# Fitting a helical minibinder to a bacterial tail terminator

This site on a bacterial tail terminator mixes leucines and phenylalanines with arginines, glutamines and exposed backbone. The chemical problem is to cover nonpolar surface without stranding polar groups, which need new partners when they lose their water.

The target's sequence is: MSQIGSALRTFALSSSAIDDAIGDRMSPGHRPQGEPGDGAAVTYQIITSTPDESLTGDARHETARIQFDVYDNDEDNADAVARQLRLRLLQAFGTLPVSDADDAAELFVTGVSTAGGVRHSSNQAPIDASDDWLYRVGFDLTVSFNPPS

The starting minibinder, 74 residues long, is: SSELEYSELSKFEKELFKEYKKTLKDQYEKYKDEYPALFEDSLEEALKIEDVEELNEFVNKLMEKVREEQRKRQ

Structure prediction before any mutation:
Amino acid sequence: MSQIGSALRTFALSSSAIDDAIGDRMSPGHRPQGEPGDGAAVTYQIITSTPDESLTGDARHETARIQFDVYDNDEDNADAVARQLRLRLLQAFGTLPVSDADDAAELFVTGVSTAGGVRHSSNQAPIDASDDWLYRVGFDLTVSFNPPS
Amino acid sequence: SSELEYSELSKFEKELFKEYKKTLKDQYEKYKDEYPALFEDSLEEALKIEDVEELNEFVNKLMEKVREEQRKRQ
């Protein structure tokens, strides 16, 4: 499990607005959680993750490109959740815990930028030919961070 | 009725923006002693920004300065 992905999930779900929209249905990989009738579900994938500075001490730094996809049977809701999630994640800077555990490791986000635009797809259900997800709305972010010590 | 709908959407964005300003204040308090010259006027300026994407851009530029300081300390 990627630490930056887990930290971003934890940050997103700590917003009551996002929690109301998707509950805990945010997971790594390409398989959305829950049933379509439960509301929108989100997947995220680390596309690349590259050290871009010295690998020593507290100044270690990485840059990751992360793909987010929102699945729903209501296209307008998938679009709204995707835009709201993007706005939430753009706020993810500074010290972030990697989980909601009391003793969770922490990382330090030094930047979040949109990579590309918002994408809309229809009839792209999960690969296993699930018949329960009709729409996918996605966006990528570039996130730079100091990994946990 | 359309006015009510816009008010509800604006409420969501306002709540997210309020959360962002809280994060700014918390992070500033955590790091002001470590990076005082870089954060000197930044919190006051950031709190005046009224758009999430504009604020994100401002914070990214501030973090570029934090990055430069991190490199110097290596």

All structures and effects on binding described here are computed predictions, not laboratory measurements.

The binder meets the site mainly through its second and fourth helices. Each mutant is made from the baseline, the best design so far, and compared with it. Mutations are always in the binder, and they carry forward only when the mutant ranks better.

## Helix 2 and the target's helical face

Binder F12 rests against target A17 and Q84. What does F12V do?

The modelled interaction gets stronger, and F12V joins the baseline. Valine keeps only the contact with Q84, but binder E13 now reaches target R83 and binder Y20 reaches target L90, while some hydrogen bonds rearrange. A smaller side chain may let helix 2 settle more comfortably.

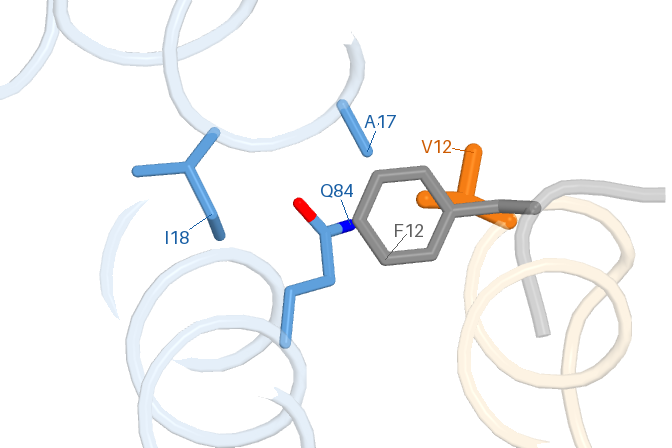
F12V beside target A17, I18 and Q84, with the old side chain gray, the new one orange and target residues blue. Here and below, any dashes link polar atoms that lie close in one sampled model; the text follows the consensus of the predictions, so the two can differ.

Binder L16 sits among target A17, Q84, L87 and R88. Binder Y20 touches target L90 and Q91 and hydrogen-bonds to the L90 backbone, while binder L24 meets target F93. How does L16Y+Y20F+L24A fare?

It ranks far worse. Y16 touches just Q91, F20 lies against Q91 and F93 without the hydrogen bond, and A24 makes no lasting contact. Binder E13 also loses its salt bridge to target R83. Helix 2 seems to be displaced, though this mutant cannot show which mutation is responsible.

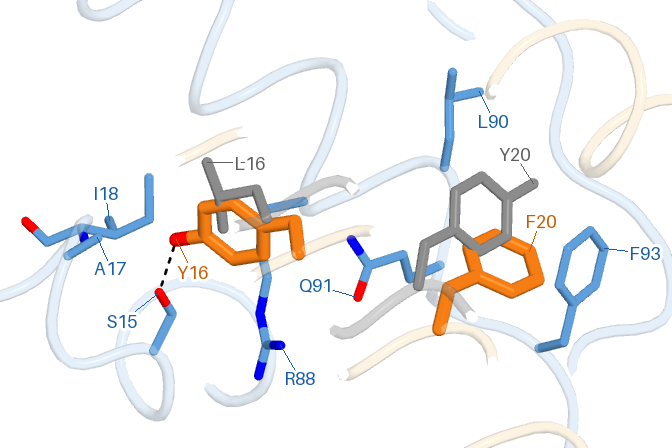
L16Y and Y20F with target A17, R88, L90, Q91 and F93.

Binder E13, E53 and R71 form salt bridges with target R83, R86 and E53, respectively, and R71 also leans on target L55. What follows from E13M+E53R+R71S?

The modelled interface deteriorates sharply. M13 lies along target R83, Q84 and L87, but R53 finds no stable partner and S71 only grazes L55. The added packing probably cannot repay the lost salt bridges, and R53 may be repelled by R86.

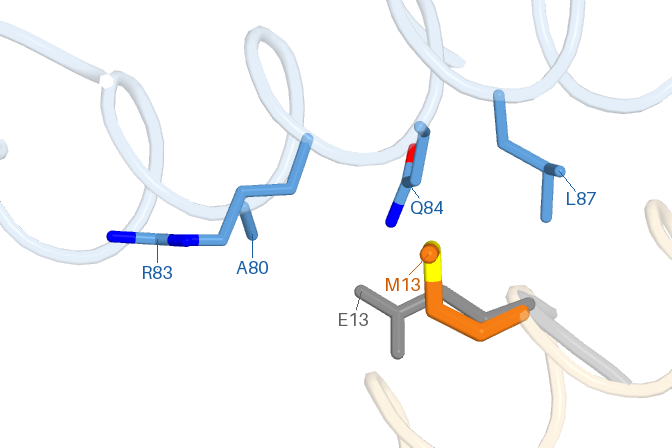
E13M among target A80, R83, Q84 and L87.

Binder L16 nestles between target A17, Q84, L87 and R88, with a backbone hydrogen bond to target Q91. What happens with L16Y alone?

The result is a large predicted loss. Tyrosine touches R88 and Q91 but leaves A17, Q84 and L87, and binder E13 again parts from target R83. The ring is probably too bulky for the space leucine fills. This mutation could by itself account for the earlier result with L16Y+Y20F+L24A.

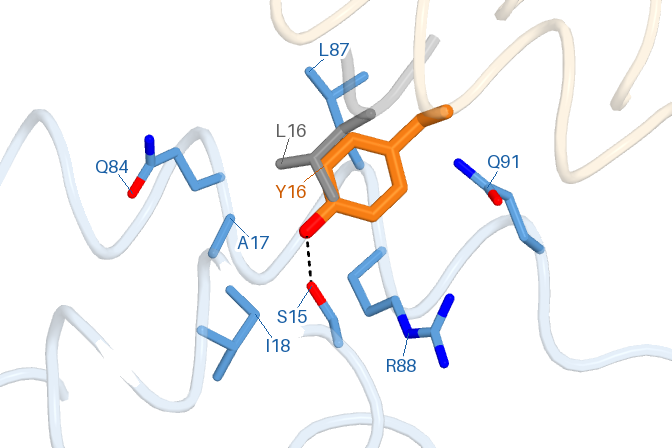
L16Y with target A17, Q84, L87, R88 and Q91.

## The target's strands and flanking arginines

Binder K30 only brushes target T95. Does K30N matter?

It is predicted to be harmless but no better, so the baseline keeps lysine. N30 has no steady contact, and hydrogen bonds from binder Y31 to target T95 and from binder Q70 to target N146 disappear. These peripheral bonds apparently contribute little.

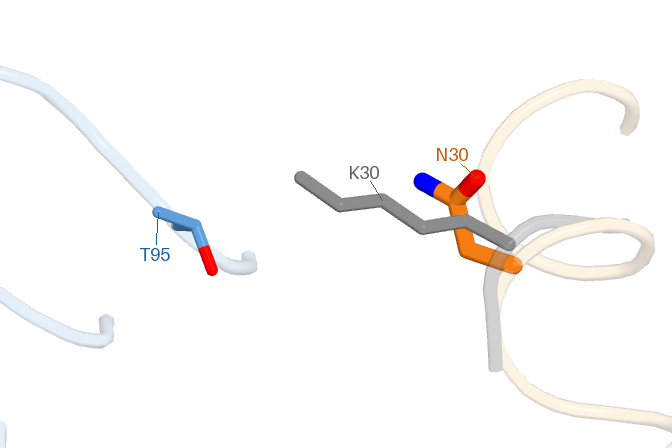
K30N next to target T95.

Binder E19 and E53 pair with target R88 and R86, and binder V66 rests on target F108. What is the effect of E19V+E53R+V66A?

The modelled interaction gets much weaker. The binder cannot be placed reliably, so there are no new contacts to read. Removing acidic partners from an arginine-rich face is a plausible cause, as is thinner cover over F108.

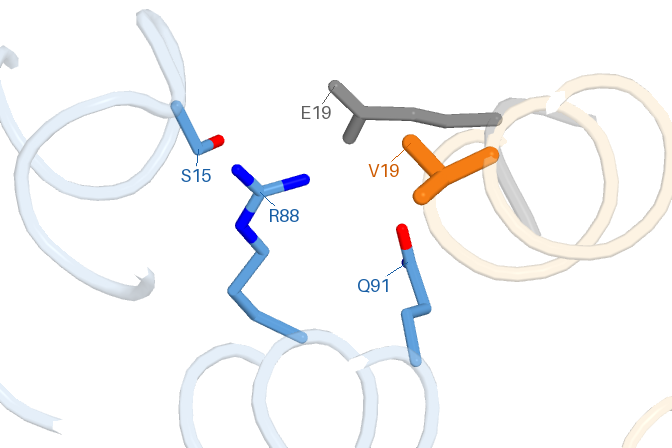
E19V laid onto the baseline's pose, near target S15, R88 and Q91.

Binder Q27 touches target F93 and hydrogen-bonds to its backbone. Binder Y31 bonds to target T95 and touches F108, and binder Q70 bonds to target N146. Where does Q27K+Y31L+Q70R rank?

It ranks better and becomes the baseline. K27 stays against F93 and bonds to the backbone of both target Q91 and F93. L31 scarcely reaches F108, but R70 now lies against that ring while keeping the bond to N146. Lysine suits exposed carbonyl oxygens, and arginine can pack and donate hydrogen bonds at once, so either may supply the gain.

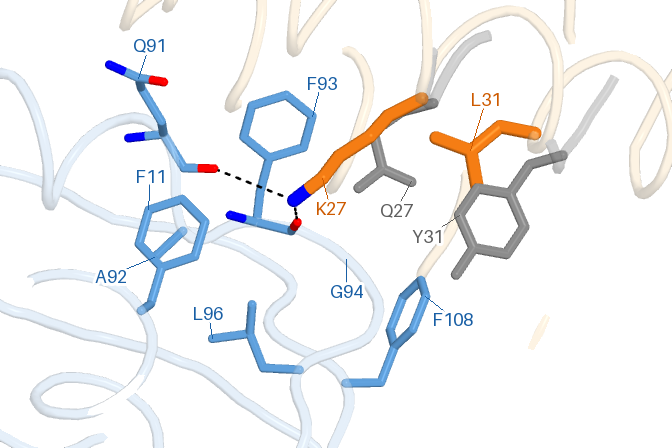
Q27K and Y31L with target Q91, F93, G94 and F108.

## Nonpolar surface from target L87 to L55

Binder L9, in a loop, has no regular target partner. Binder L16 contacts target A17, Q84 and L87, and binder M63 spans target F93, F108 and T110. What comes of L9M+L16F+M63N?

This combination is predicted to be very harmful, and no trustworthy arrangement of the complex emerges. F16 may crowd its site as tyrosine seems to, while N63 would put a short polar amide against aromatic rings. Their separate costs are unknown.

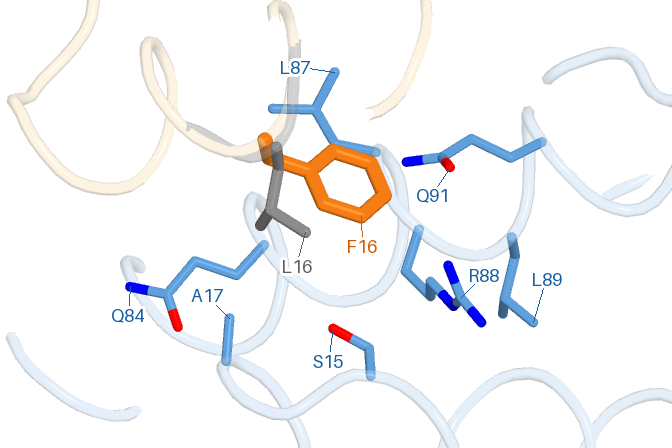
L16F overlaid on the baseline's pose, among target A17, Q84, L87 and R88.

Binder Y20 lies against target L90 and Q91. What does removing its hydroxyl through Y20F change?

The ranking hardly moves, and tyrosine stays. Phenylalanine touches the same residues, and binder L31 moves onto target F108. In this baseline the ring appears to do the work, with little need for the hydroxyl.

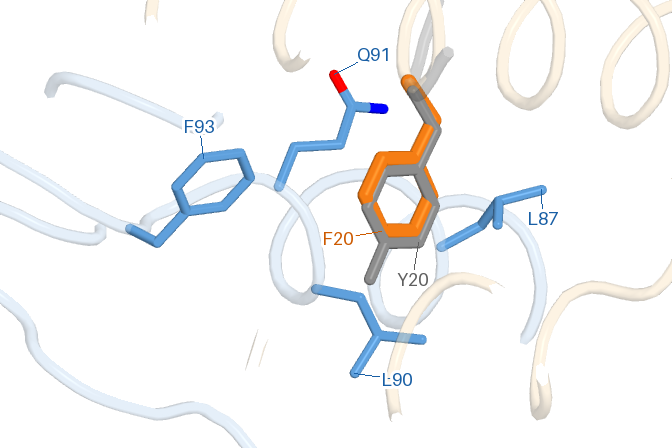
Y20F beside target L87, L90, Q91 and F93.

Binder L24 touches target F93, while binder Y28 has no persistent contact. Binder R67 forms a salt bridge with target D52, hydrogen-bonds to H61 and lies against H61 and T110. How does L24I+Y28F+R67F compare?

The modelled interface improves, and all three mutations enter the baseline. I24 and F28 both meet F93. F67 gives up the polar bonds but keeps H61 and T110 and adds target L55. Elsewhere, binder E19 gains a hydrogen bond to target S15. Burying more nonpolar surface may outweigh the lost salt bridge, although no single mutation can claim the credit.

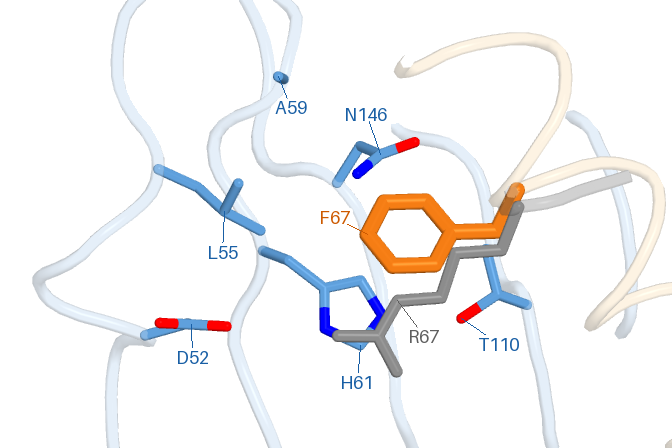
R67F with target D52, L55, H61 and T110.

## Polar side chains along both binder helices

Binder E13 now lies along target R83 and L87. What does trimming it with E13A do?

The mutant ranks far worse. Alanine makes no lasting contact, and binder E19 loses its packing against target R88 and Q91 as well as its hydrogen bond to Q91. Glutamate's reach, perhaps aided by its negative charge near R83, seems to steady this stretch of helix 2.

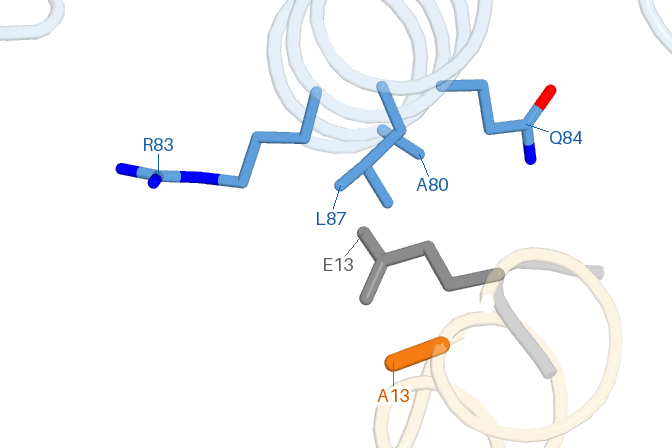
E13A facing target A80, R83, Q84 and L87.

Binder R71 leans on target L55. How does the interface respond to R71K?

The modelled interaction is essentially unchanged, and the baseline retains arginine. Lysine touches L55 too, which suggests that either long, positively charged side chain can serve here.

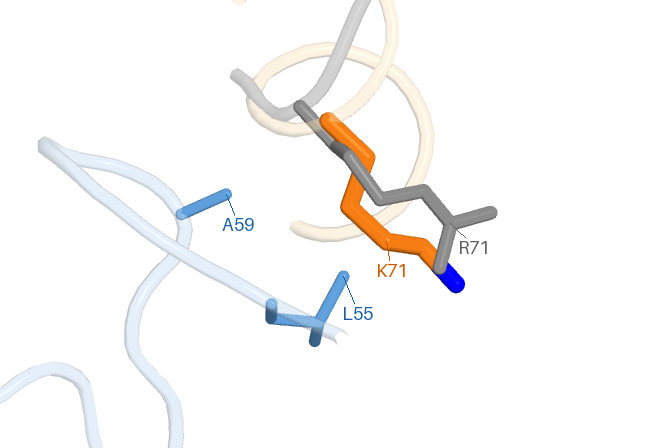
R71K near target L55 and A59.

Binder N56 touches target L90 and hydrogen-bonds to the backbone of target V112. What is the consequence of N56Q, which adds one methylene?

The predicted loss is large. Glutamine keeps both interactions, so the local contacts do not explain it. Farther away, binder E19 loses its hold on target Q91 and its packing against R88. One possibility is that the longer amide keeps its bond only by shifting the binder.

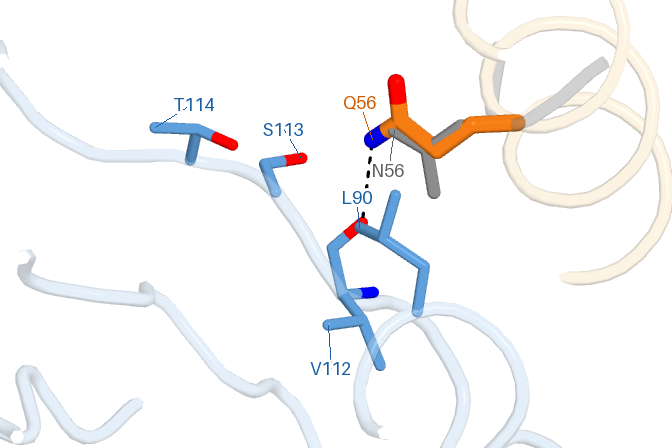
N56Q with target L90, V112, S113 and T114.

Binder V12 meets target Q84, and binder K27 touches target F93 and bonds to its backbone. Binder R70 engages target F108 and N146. What does V12D+K27M+R70E bring?

The modelled interface deteriorates severely, leaving the binder's position uncertain. Methionine cannot donate lysine's hydrogen bond, aspartate puts charge at a packing position, and glutamate has less reach than arginine. Any of these might contribute.

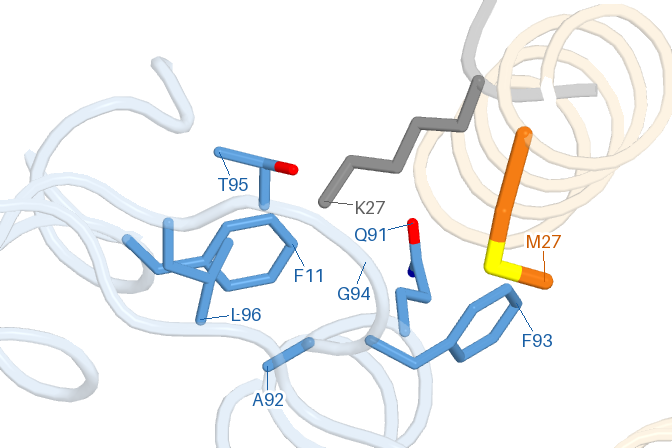
K27M set onto the baseline's pose, beside target Q91, A92, F93 and G94.

Binder E64 makes only glancing contact with target T110. Does E64D make a difference?

It is predicted to be neutral and is not carried forward. Aspartate skims T110 in the same way, so the side chain probably faces mostly solvent, where its length matters little.

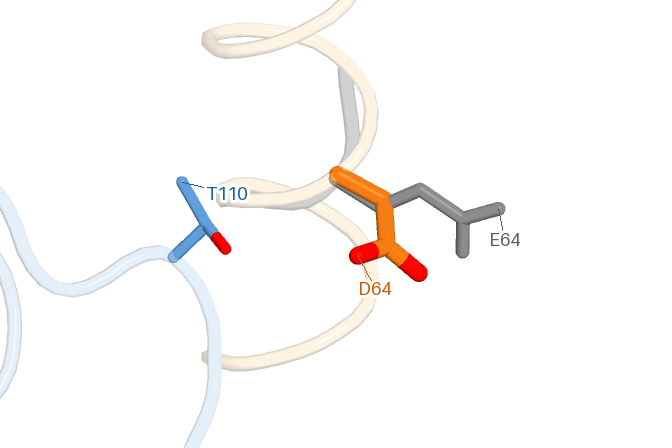
E64D beside target T110.

Binder V12 touches target Q84, and binder E13 touches target R83 and L87. Binder E19 hydrogen-bonds to target S15 and Q91 and forms a salt bridge with R88. How does V12W+E13W+E19Y turn out?

It ranks much worse, with no dependable placement on the target. Three large rings probably crowd the helical face, and the mutant also strips negative charge from beside the target's arginines.

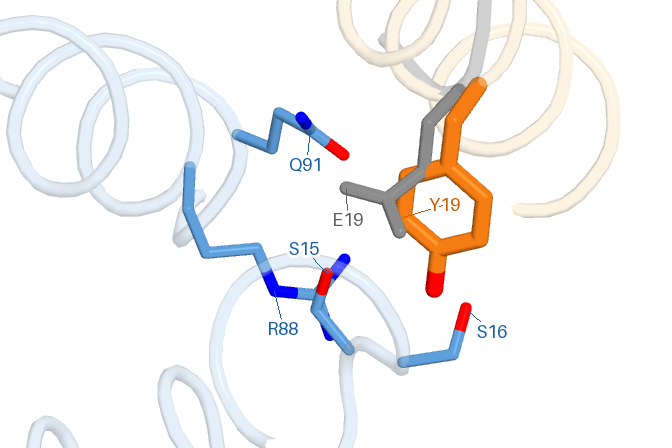
E19Y superimposed on the baseline's pose, near target S15, S16, R88 and Q91.

## The whole interface

The best design carries F12V+L24I+Q27K+Y28F+Y31L+R67F+Q70R. It ranks far better than the start, and its interface is predicted with confidence.

Its sequence is: SSELEYSELSKVEKELFKEYKKTIKDKFEKLKDEYPALFEDSLEEALKIEDVEELNEFVNKLMEKVFEERRKRQ

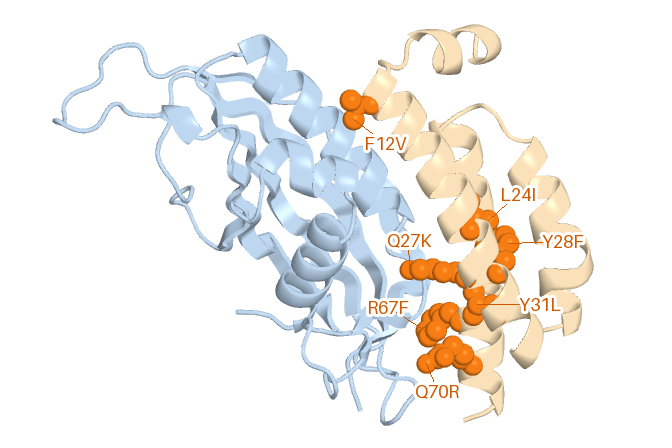
The final complex, with the target pale blue, the binder pale orange and side chains that differ from the start as orange spheres.

Against the target's helical face, the predictions favor modest nonpolar side chains at binder V12 and L16, with a tyrosine or phenylalanine ring at 20. They also favor glutamates at binder 13, 19 and 53, near target R83, R88 and R86, though only position 13 is tested alone.

Over target F93, F108, T110 and L55, the favored design lays a nonpolar surface that includes binder I24, F28, V59, M63, V66 and F67. Hydrogen bonds border it, from binder K27 to the target F93 backbone, from binder N56 and N60 to the target V112 backbone, and from binder R70 to target N146. Most of these preferences rest on contacts and combined mutations. Peripheral binder positions 30, 64 and 71 tolerate the polar replacements tried.

The clearest things to avoid in the binder, according to the predictions, are tyrosine at 16, alanine at 13 and even the small extension to glutamine at 56. The combined mutants also argue, less directly, against crowding positions 12 to 19 with rings, reversing the charge at 53 or making 63 polar.